Interviewer: One residue stands out on this target, the bacteriocin immunity protein from Enterococcus: a phenylalanine near the start of the chain, an oily ring on a helix crowded with charged side chains. The binder is a nanobody, which meets its target mainly through three loops, CDR1, CDR2 and CDR3. Here are the two starting chains, numbered sequentially.

Target: MEDKKEKLFDLIANAYNSKSYNNVEVKEGFLQDAKKIREDKPYPEIIISVYKHLSKLKAEERININEIKYLMEFIKEDYTKLSAKELRKYDIGHGAMSMPYIF

Starting binder: QVQLVESGGGLVQAGGSLRLSCAASGFNLLTAVIAWYRQAPGKEREWVAAIDWVDGKTRYADSVKGRFTISRDNAKNTVYLQMNSLKPEDTAVYYCNVGQYRYGRYIASYWGQGTQVTVSA

Computed backbone of the complex, before any changes:
Amino acid sequence: MEDKKEKLFDLIANAYNSKSYNNVEVKEGFLQDAKKIREDKPYPEIIISVYKHLSKLKAEERININEIKYLMEFIKEDYTKLSAKELRKYDIGHGAMSMPYIF
Amino acid sequence: QVQLVESGGGLVQAGGSLRLSCAASGFNLLTAVIAWYRQAPGKEREWVAAIDWVDGKTRYADSVKGRFTISRDNAKNTVYLQMNSLKPEDTAVYYCNVGQYRYGRYIASYWGQGTQVTVSA
């Protein structure tokens, strides 16, 4: 768990610092995701939040920007394994079924 | 290539205000604590204020509390030091410093070239 959070933080940092896109809202979201890791929030909460921010990028950004692709690849298996209960628990305030599938 | 660029120094009368800027490029800001230091002639360099980039927490030296405010602009990768109620004792070269840490462990630090602040009586 700690090793996964460490790796996730590095991937979030690469996505945040990337010069290949300029989306202030998404970059602010990644900053908040990094903060959740430093506050030792539950891993499901963090990857749901990362997914939310990734889903706000353009499809071409998710396909063509290496830092974004690597972050998506890292969380894909763990996000896909989340139960409906976990998704509902950590997606409060957004409507659980409003986010598109991005994988 | 990492780069720190300070600006905003100058001459001001006591009681006046200045805002210093430190633009950071090439750094991983998610692992950074950005700080201001100052060095008056004949004295050692002293810490003034710091901001943790990720959580935004700030700390100040006692000599500047209530007069100086450190802040950041996430979109511009820039840290500011707003200096109010300036005193002649605040006269110094002000340096921006980026300390790079990973889970609390020191990795590296980098210094700017400094900007002169002169407060006349």

Designer: That phenylalanine is the target's F9, with acidic E6 and D10 close by in sequence. Every structure and every verdict on binding discussed here is computed, and none has been measured. The starting binder is the first baseline, and the model can't place it on the target with confidence, so its contacts are unknown.

Interviewer: Start in CDR2, with D55G. Would you expect this edit to help the binder engage the target?

Designer: No, it is predicted to hinder engagement, so D55 stays. Neither version has a trustworthy pose, so contacts can't explain the result. What is certain is the chemistry: aspartate carries a negative charge and glycine has no side chain at all. On a target rich in lysine, losing that charge may matter.

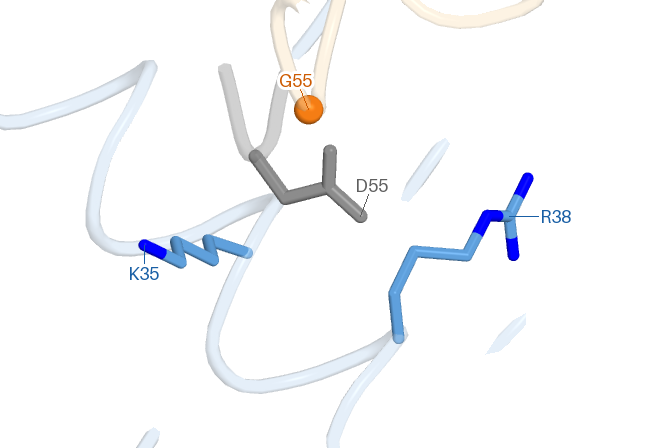
The binder's D55G edit, shown with target residues K35 and R38. Here and below, any dashes link polar atoms that lie close in one sampled model; the text follows the consensus of the predictions, so the two can differ.

Interviewer: Next door in CDR2 is V54D. Any binding penalty from this edit?

Designer: Yes, a penalty is predicted, and V54 stays. The edit swaps a small oily side chain for a charged one. The loss may reflect the missing oily surface, but with no reliable pose before or after, that remains a guess.

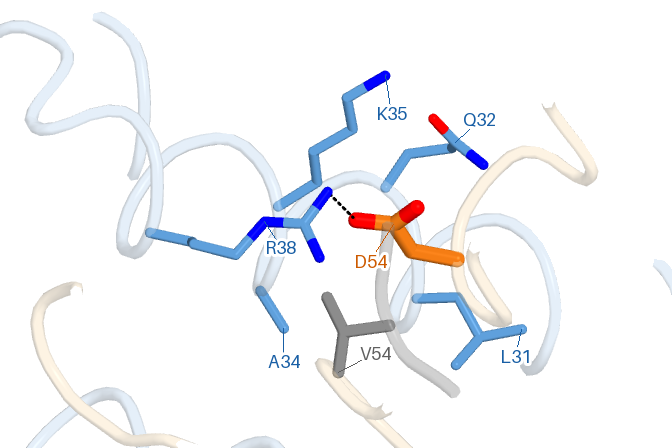
The binder's V54D edit, shown with target residues L31, Q32, A34, K35 and R38.

Interviewer: Now CDR1. True or false: F27W would cost the binder some of its binding to the target.

Designer: True, some binding is predicted to be lost, and the baseline keeps F27. Both side chains are aromatic, and tryptophan is the larger. The extra bulk may be unwelcome in this loop, though no dependable contacts exist to show it.

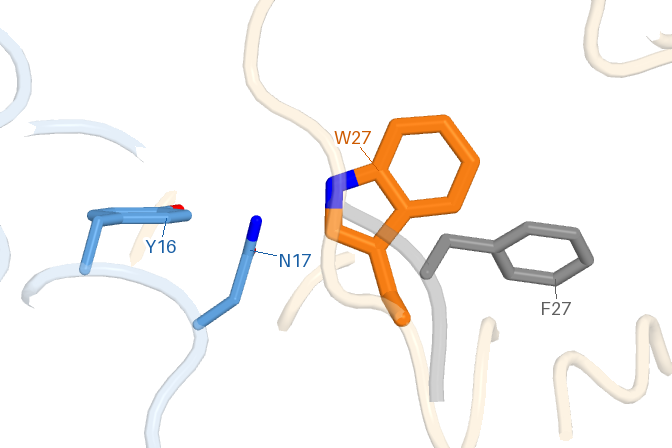
The binder's F27W edit, with the old binder laid onto the new pose and target residues Y16 and N17 drawn.

Interviewer: Two positions along CDR1, take L29I. After this edit, how well does the binder bind?

Designer: Probably less well than before, according to the model, so L29 remains. Leucine and isoleucine are equally oily and the same size; they differ only in where the side chain branches. The poses are too uncertain to say why that matters.

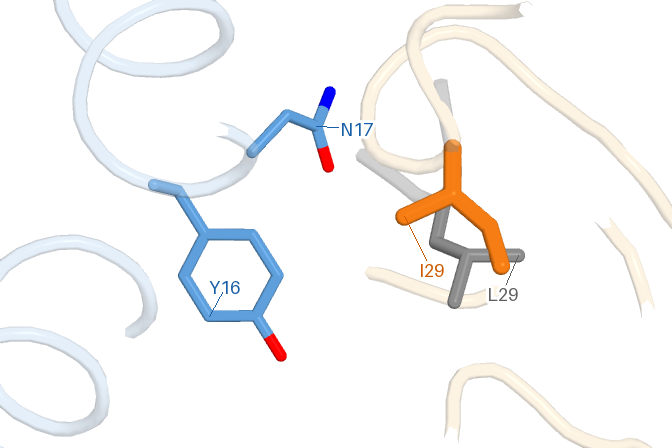
The binder's L29I edit, shown with target residues Y16 and N17.

Interviewer: Back to position 27 with F27Y. Would you expect it to help the binder engage the target?

Designer: No, it is expected to hinder engagement, and F27 is kept. Tyrosine is phenylalanine plus a hydroxyl, so the ring survives and a polar group is added. That polarity may be a poor fit for the loop, but the contacts are unresolved in both versions.

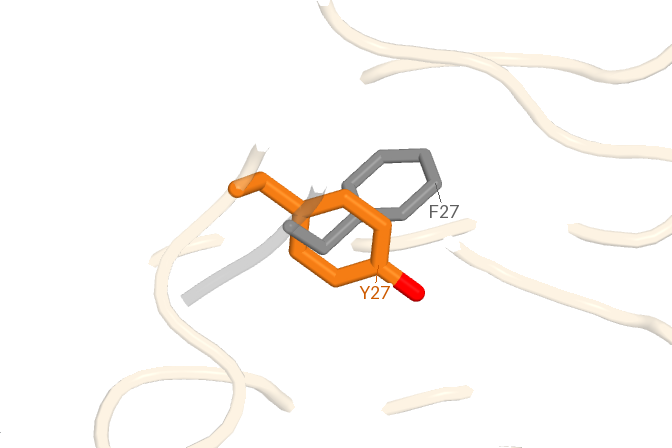
The binder's F27Y edit, with no target residue close enough to be drawn.

Interviewer: And V54G, in CDR2. Any binding penalty?

Designer: Yes, the model predicts one, and V54 stays in the baseline. Glycine brings no charge, unlike the aspartate tried here earlier, but it also removes valine's oily side chain. Both variants lose that oily surface, which hints that it is useful. Again, no confident pose confirms this.

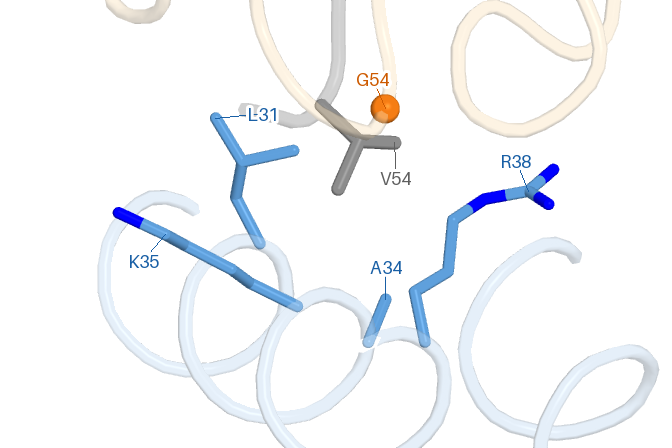
The binder's V54G edit, shown with target residues L31, A34, K35 and R38.

Interviewer: True or false: L29N, in CDR1, would cost the binder some of its binding.

Designer: True, binding is predicted to drop, and L29 holds its place. Asparagine is polar where leucine is oily. That could be the trouble, yet the equally oily isoleucine was also predicted to be worse, so polarity can't be the whole story. The contacts are silent here too.

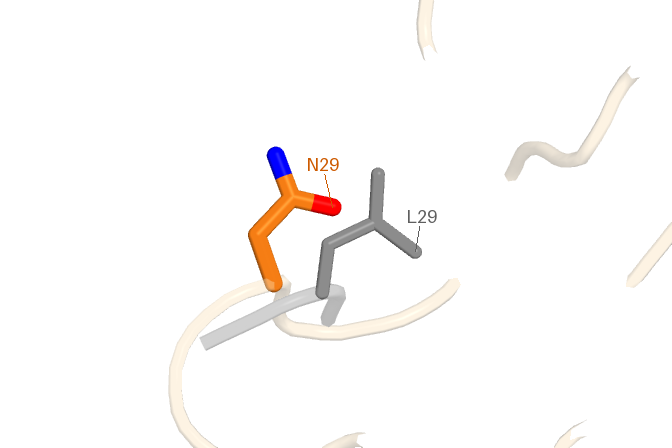
The binder's L29N edit, with the old binder laid onto the new pose and no target residue close enough to be drawn.

Interviewer: Move to CDR3, the third loop. After Y103F, how well does the binder bind?

Designer: Probably far better than before, by the model's reckoning, so F103 joins the baseline. The interface now comes into focus: F103 rests against the target's E6, F9 and I37. The edit only removes a hydroxyl, so a plausible reading is that a purely oily ring suits F9 and I37 better. The old tyrosine's contacts were never resolved, so a side-by-side comparison isn't possible.

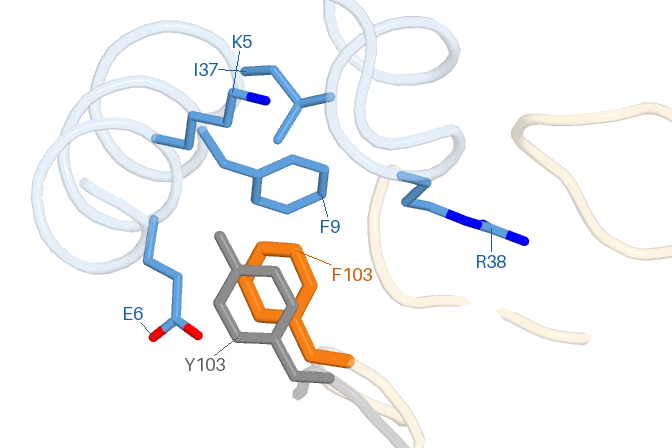
The binder's Y103F edit, shown with target residues K5, E6, F9, I37 and R38.

Interviewer: With F103 in the baseline, return to CDR2 for W53M. Would you expect it to help?

Designer: No, it should hinder engagement badly, on the prediction, and W53 stays. In the baseline W53 forms a hydrogen bond with the target's Y16. With methionine the confident pose disappears altogether. Methionine is oily but has neither the aromatic ring nor the polar N–H of tryptophan, and losing that hydrogen bond may be part of the damage.

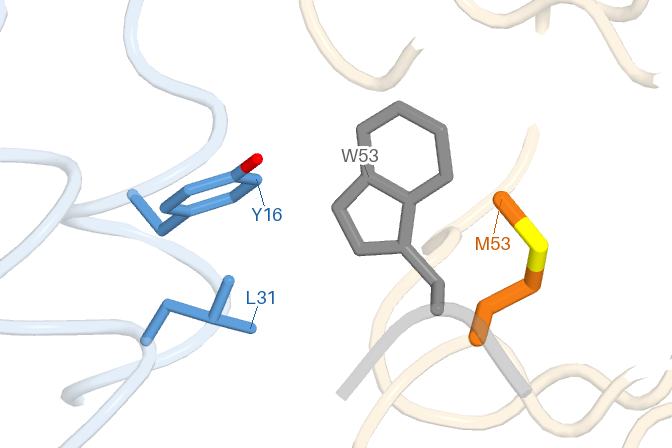
The binder's W53M edit, shown with target residues Y16 and L31.

Interviewer: Now T31I, in CDR1. Any binding penalty from this edit?

Designer: None; it's a predicted bonus, and a clear one, so I31 enters the baseline beside F103. Both threonine and isoleucine lie against the target's F9, so the list of contacts doesn't change. What changes is character: isoleucine is oilier and has no hydroxyl, which probably suits an aromatic neighbor better.

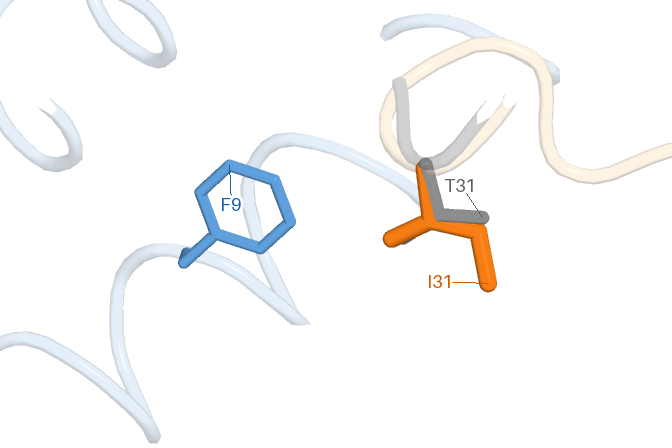
The binder's T31I edit, shown with target residue F9.

Interviewer: Position 53 again, this time W53F. True or false: it would cost the binder some of its binding.

Designer: True, some binding is predicted to go, so W53 remains. Phenylalanine keeps an aromatic ring and nestles against the target's Y16 and L31, but the hydrogen bond to Y16 is gone. The new packing apparently doesn't make up for it.

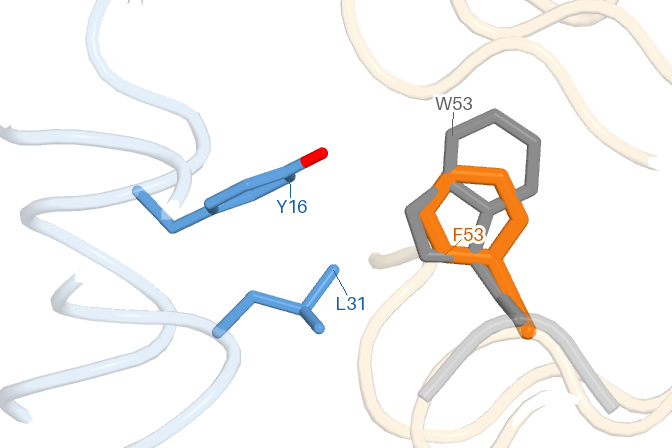
The binder's W53F edit, shown with target residues Y16 and L31.

Interviewer: In CDR1, I31F puts a ring where the new isoleucine is. After this edit, how well does the binder bind?

Designer: Probably much less well than before, the model says, and I31 stays. F31 still touches the target's F9, and the backbone of the binder's L29 gains a hydrogen bond to the target's N17. Elsewhere, though, the binder's D55 loses its contact with K35, and F103 loses M1. The larger side chain may be disturbing the way the other loops settle.

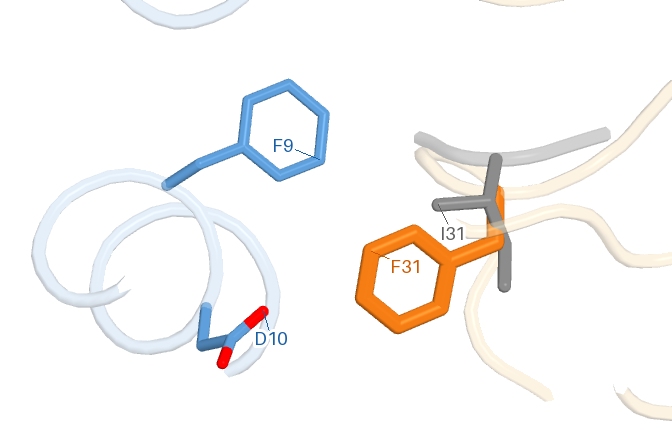
The binder's I31F edit, shown with target residues F9 and D10.

Interviewer: One position earlier is L30Y. Would you expect it to help the binder engage the target?

Designer: No, it is predicted to hinder engagement severely, and L30 is retained. In the baseline L30 sits among the target's F9, I12, A13, Y16 and L31, a largely oily patch. Tyrosine is bulkier and carries a polar hydroxyl, so it may not fit there. The confident pose is lost, so its own contacts can't be read.

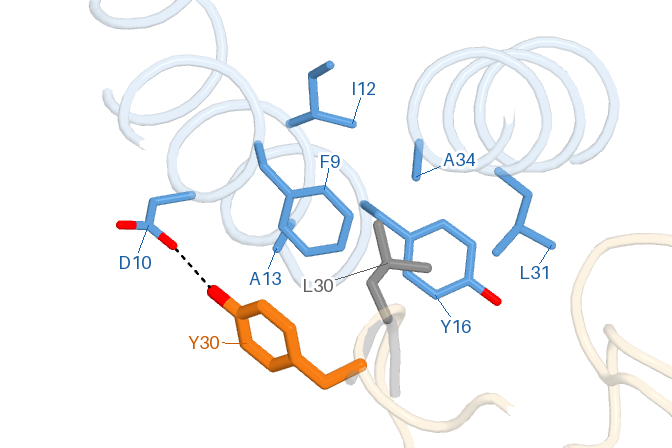
The binder's L30Y edit, shown with target residues F9, D10, I12, A13, Y16, L31 and A34.

Interviewer: F103Y puts the original CDR3 residue back, now alongside I31. Any binding penalty?

Designer: Yes, a heavy one is predicted, so F103 stays. F103 touches the target's M1, E6, F9 and I37; Y103 keeps only E6. The binder's R102 also loses its salt bridge with E6, and D55 its contact with K35. One added hydroxyl is the only edit, which supports the idea that this spot favors an oily ring without a polar group.

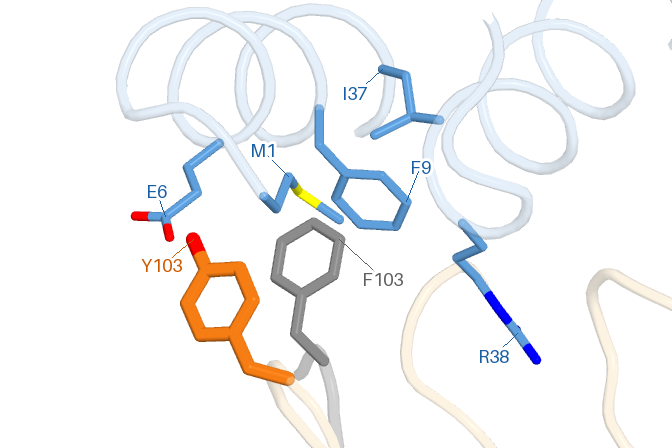
The binder's F103Y edit, shown with target residues M1, E6, F9, I37 and R38.

Interviewer: In CDR2, D52H. True or false: it would cost the binder some of its binding.

Designer: True, and the predicted loss is large, so D52 is kept. D52 forms a salt bridge with the target's R38. Histidine still reaches R38 through a hydrogen bond and packing, but it gives up the negative charge, which is probably what a positive arginine favors. The binder's D55 also loses its contact with K35.

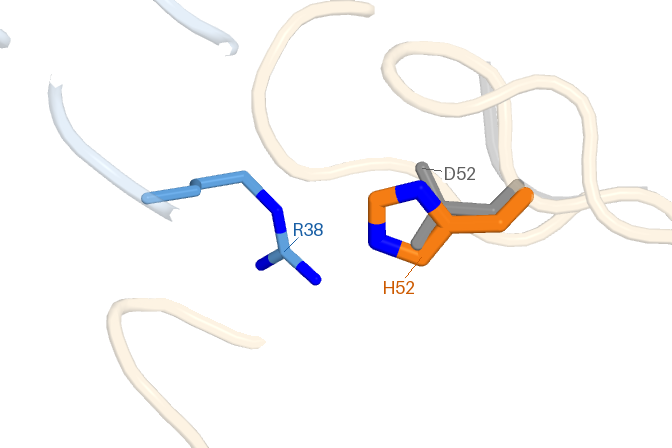
The binder's D52H edit, shown with target residue R38.

Interviewer: I31R, in CDR1, offers a positive charge near the target's acids. After this edit, how well does the binder bind?

Designer: Probably far less well than before, in the model's view, and I31 stays. R31 does form salt bridges with the target's E6 and D10, and it still lies against F9. But the binder's F103 loses its contacts with M1 and F9, and D55 loses K35. The new charge pairs apparently don't repay that lost packing.

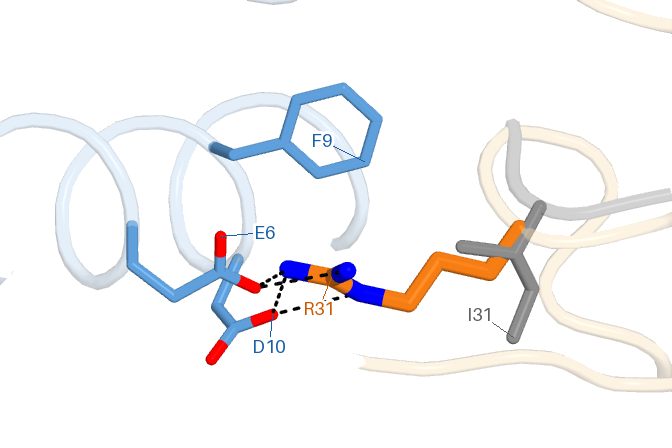
The binder's I31R edit, shown with target residues E6, F9 and D10.

Interviewer: Position 27 once more, with F27G in CDR1. Would you expect it to help?

Designer: No, engagement seems unaffected, as far as the model can tell, and the baseline keeps F27. Either residue makes only a marginal contact with the target's N17. Removing the whole ring changes little, so this side chain probably adds little directly to the interface.

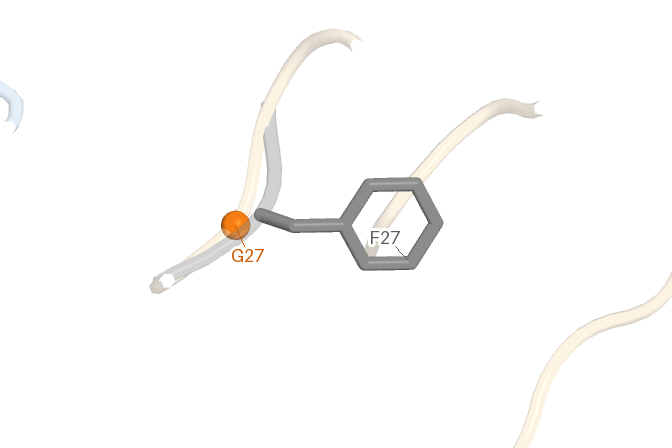
The binder's F27G edit, with no target residue close enough to be drawn.

Interviewer: So where does the baseline end up?

Designer: With two edits to the starting binder, Y103F and T31I. It is predicted to bind far better than the start, with a confident pose.

Final binder: QVQLVESGGGLVQAGGSLRLSCAASGFNLLIAVIAWYRQAPGKEREWVAAIDWVDGKTRYADSVKGRFTISRDNAKNTVYLQMNSLKPEDTAVYYCNVGQYRFGRYIASYWGQGTQVTVSA

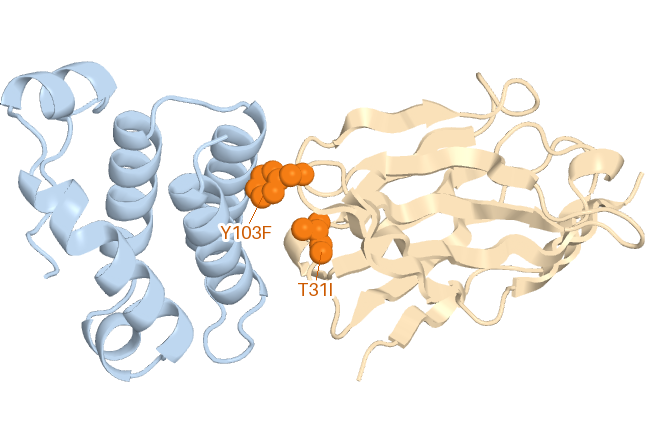
The whole final complex, with the target in pale blue, the binder in pale orange, and the side chains that differ from the start as orange spheres.

Interviewer: What does this target want from a binder?

Designer: The predictions favor an oily center with charges around it. At 103, they favor phenylalanine against M1, F9 and I37; tyrosine is much worse. At 30, leucine suits the patch from F9 to L31, and tyrosine does not. At 31, isoleucine beats threonine, while phenylalanine and arginine both do badly despite touching F9.

Interviewer: And the polar contacts?

Designer: Position 53 favors tryptophan, which hydrogen-bonds to Y16; phenylalanine and methionine both fall short. Position 52 favors aspartate, paired with R38. In the final pose D55 also pairs with R38 and V54 packs on K35 and R38, but their edits were judged only on the unresolved starting binder, so those lessons are softer. R102 pairs with E6 and D10, N28 hydrogen-bonds to N17, and N74, in the framework, to E28; none of these three was varied.

Interviewer: What should a designer avoid?

Designer: The predictions warn against a hydroxyl on the ring at 103, bulk or charge at 31, and the loss of the negative charge at 52. They also suggest leaving L29 alone, for reasons the contacts don't reveal. Position 27 is murkier: tryptophan and tyrosine looked worse on the starting binder, while glycine made no real difference later. And a new contact is no guarantee: R31 gains two salt bridges and is still predicted to be far worse.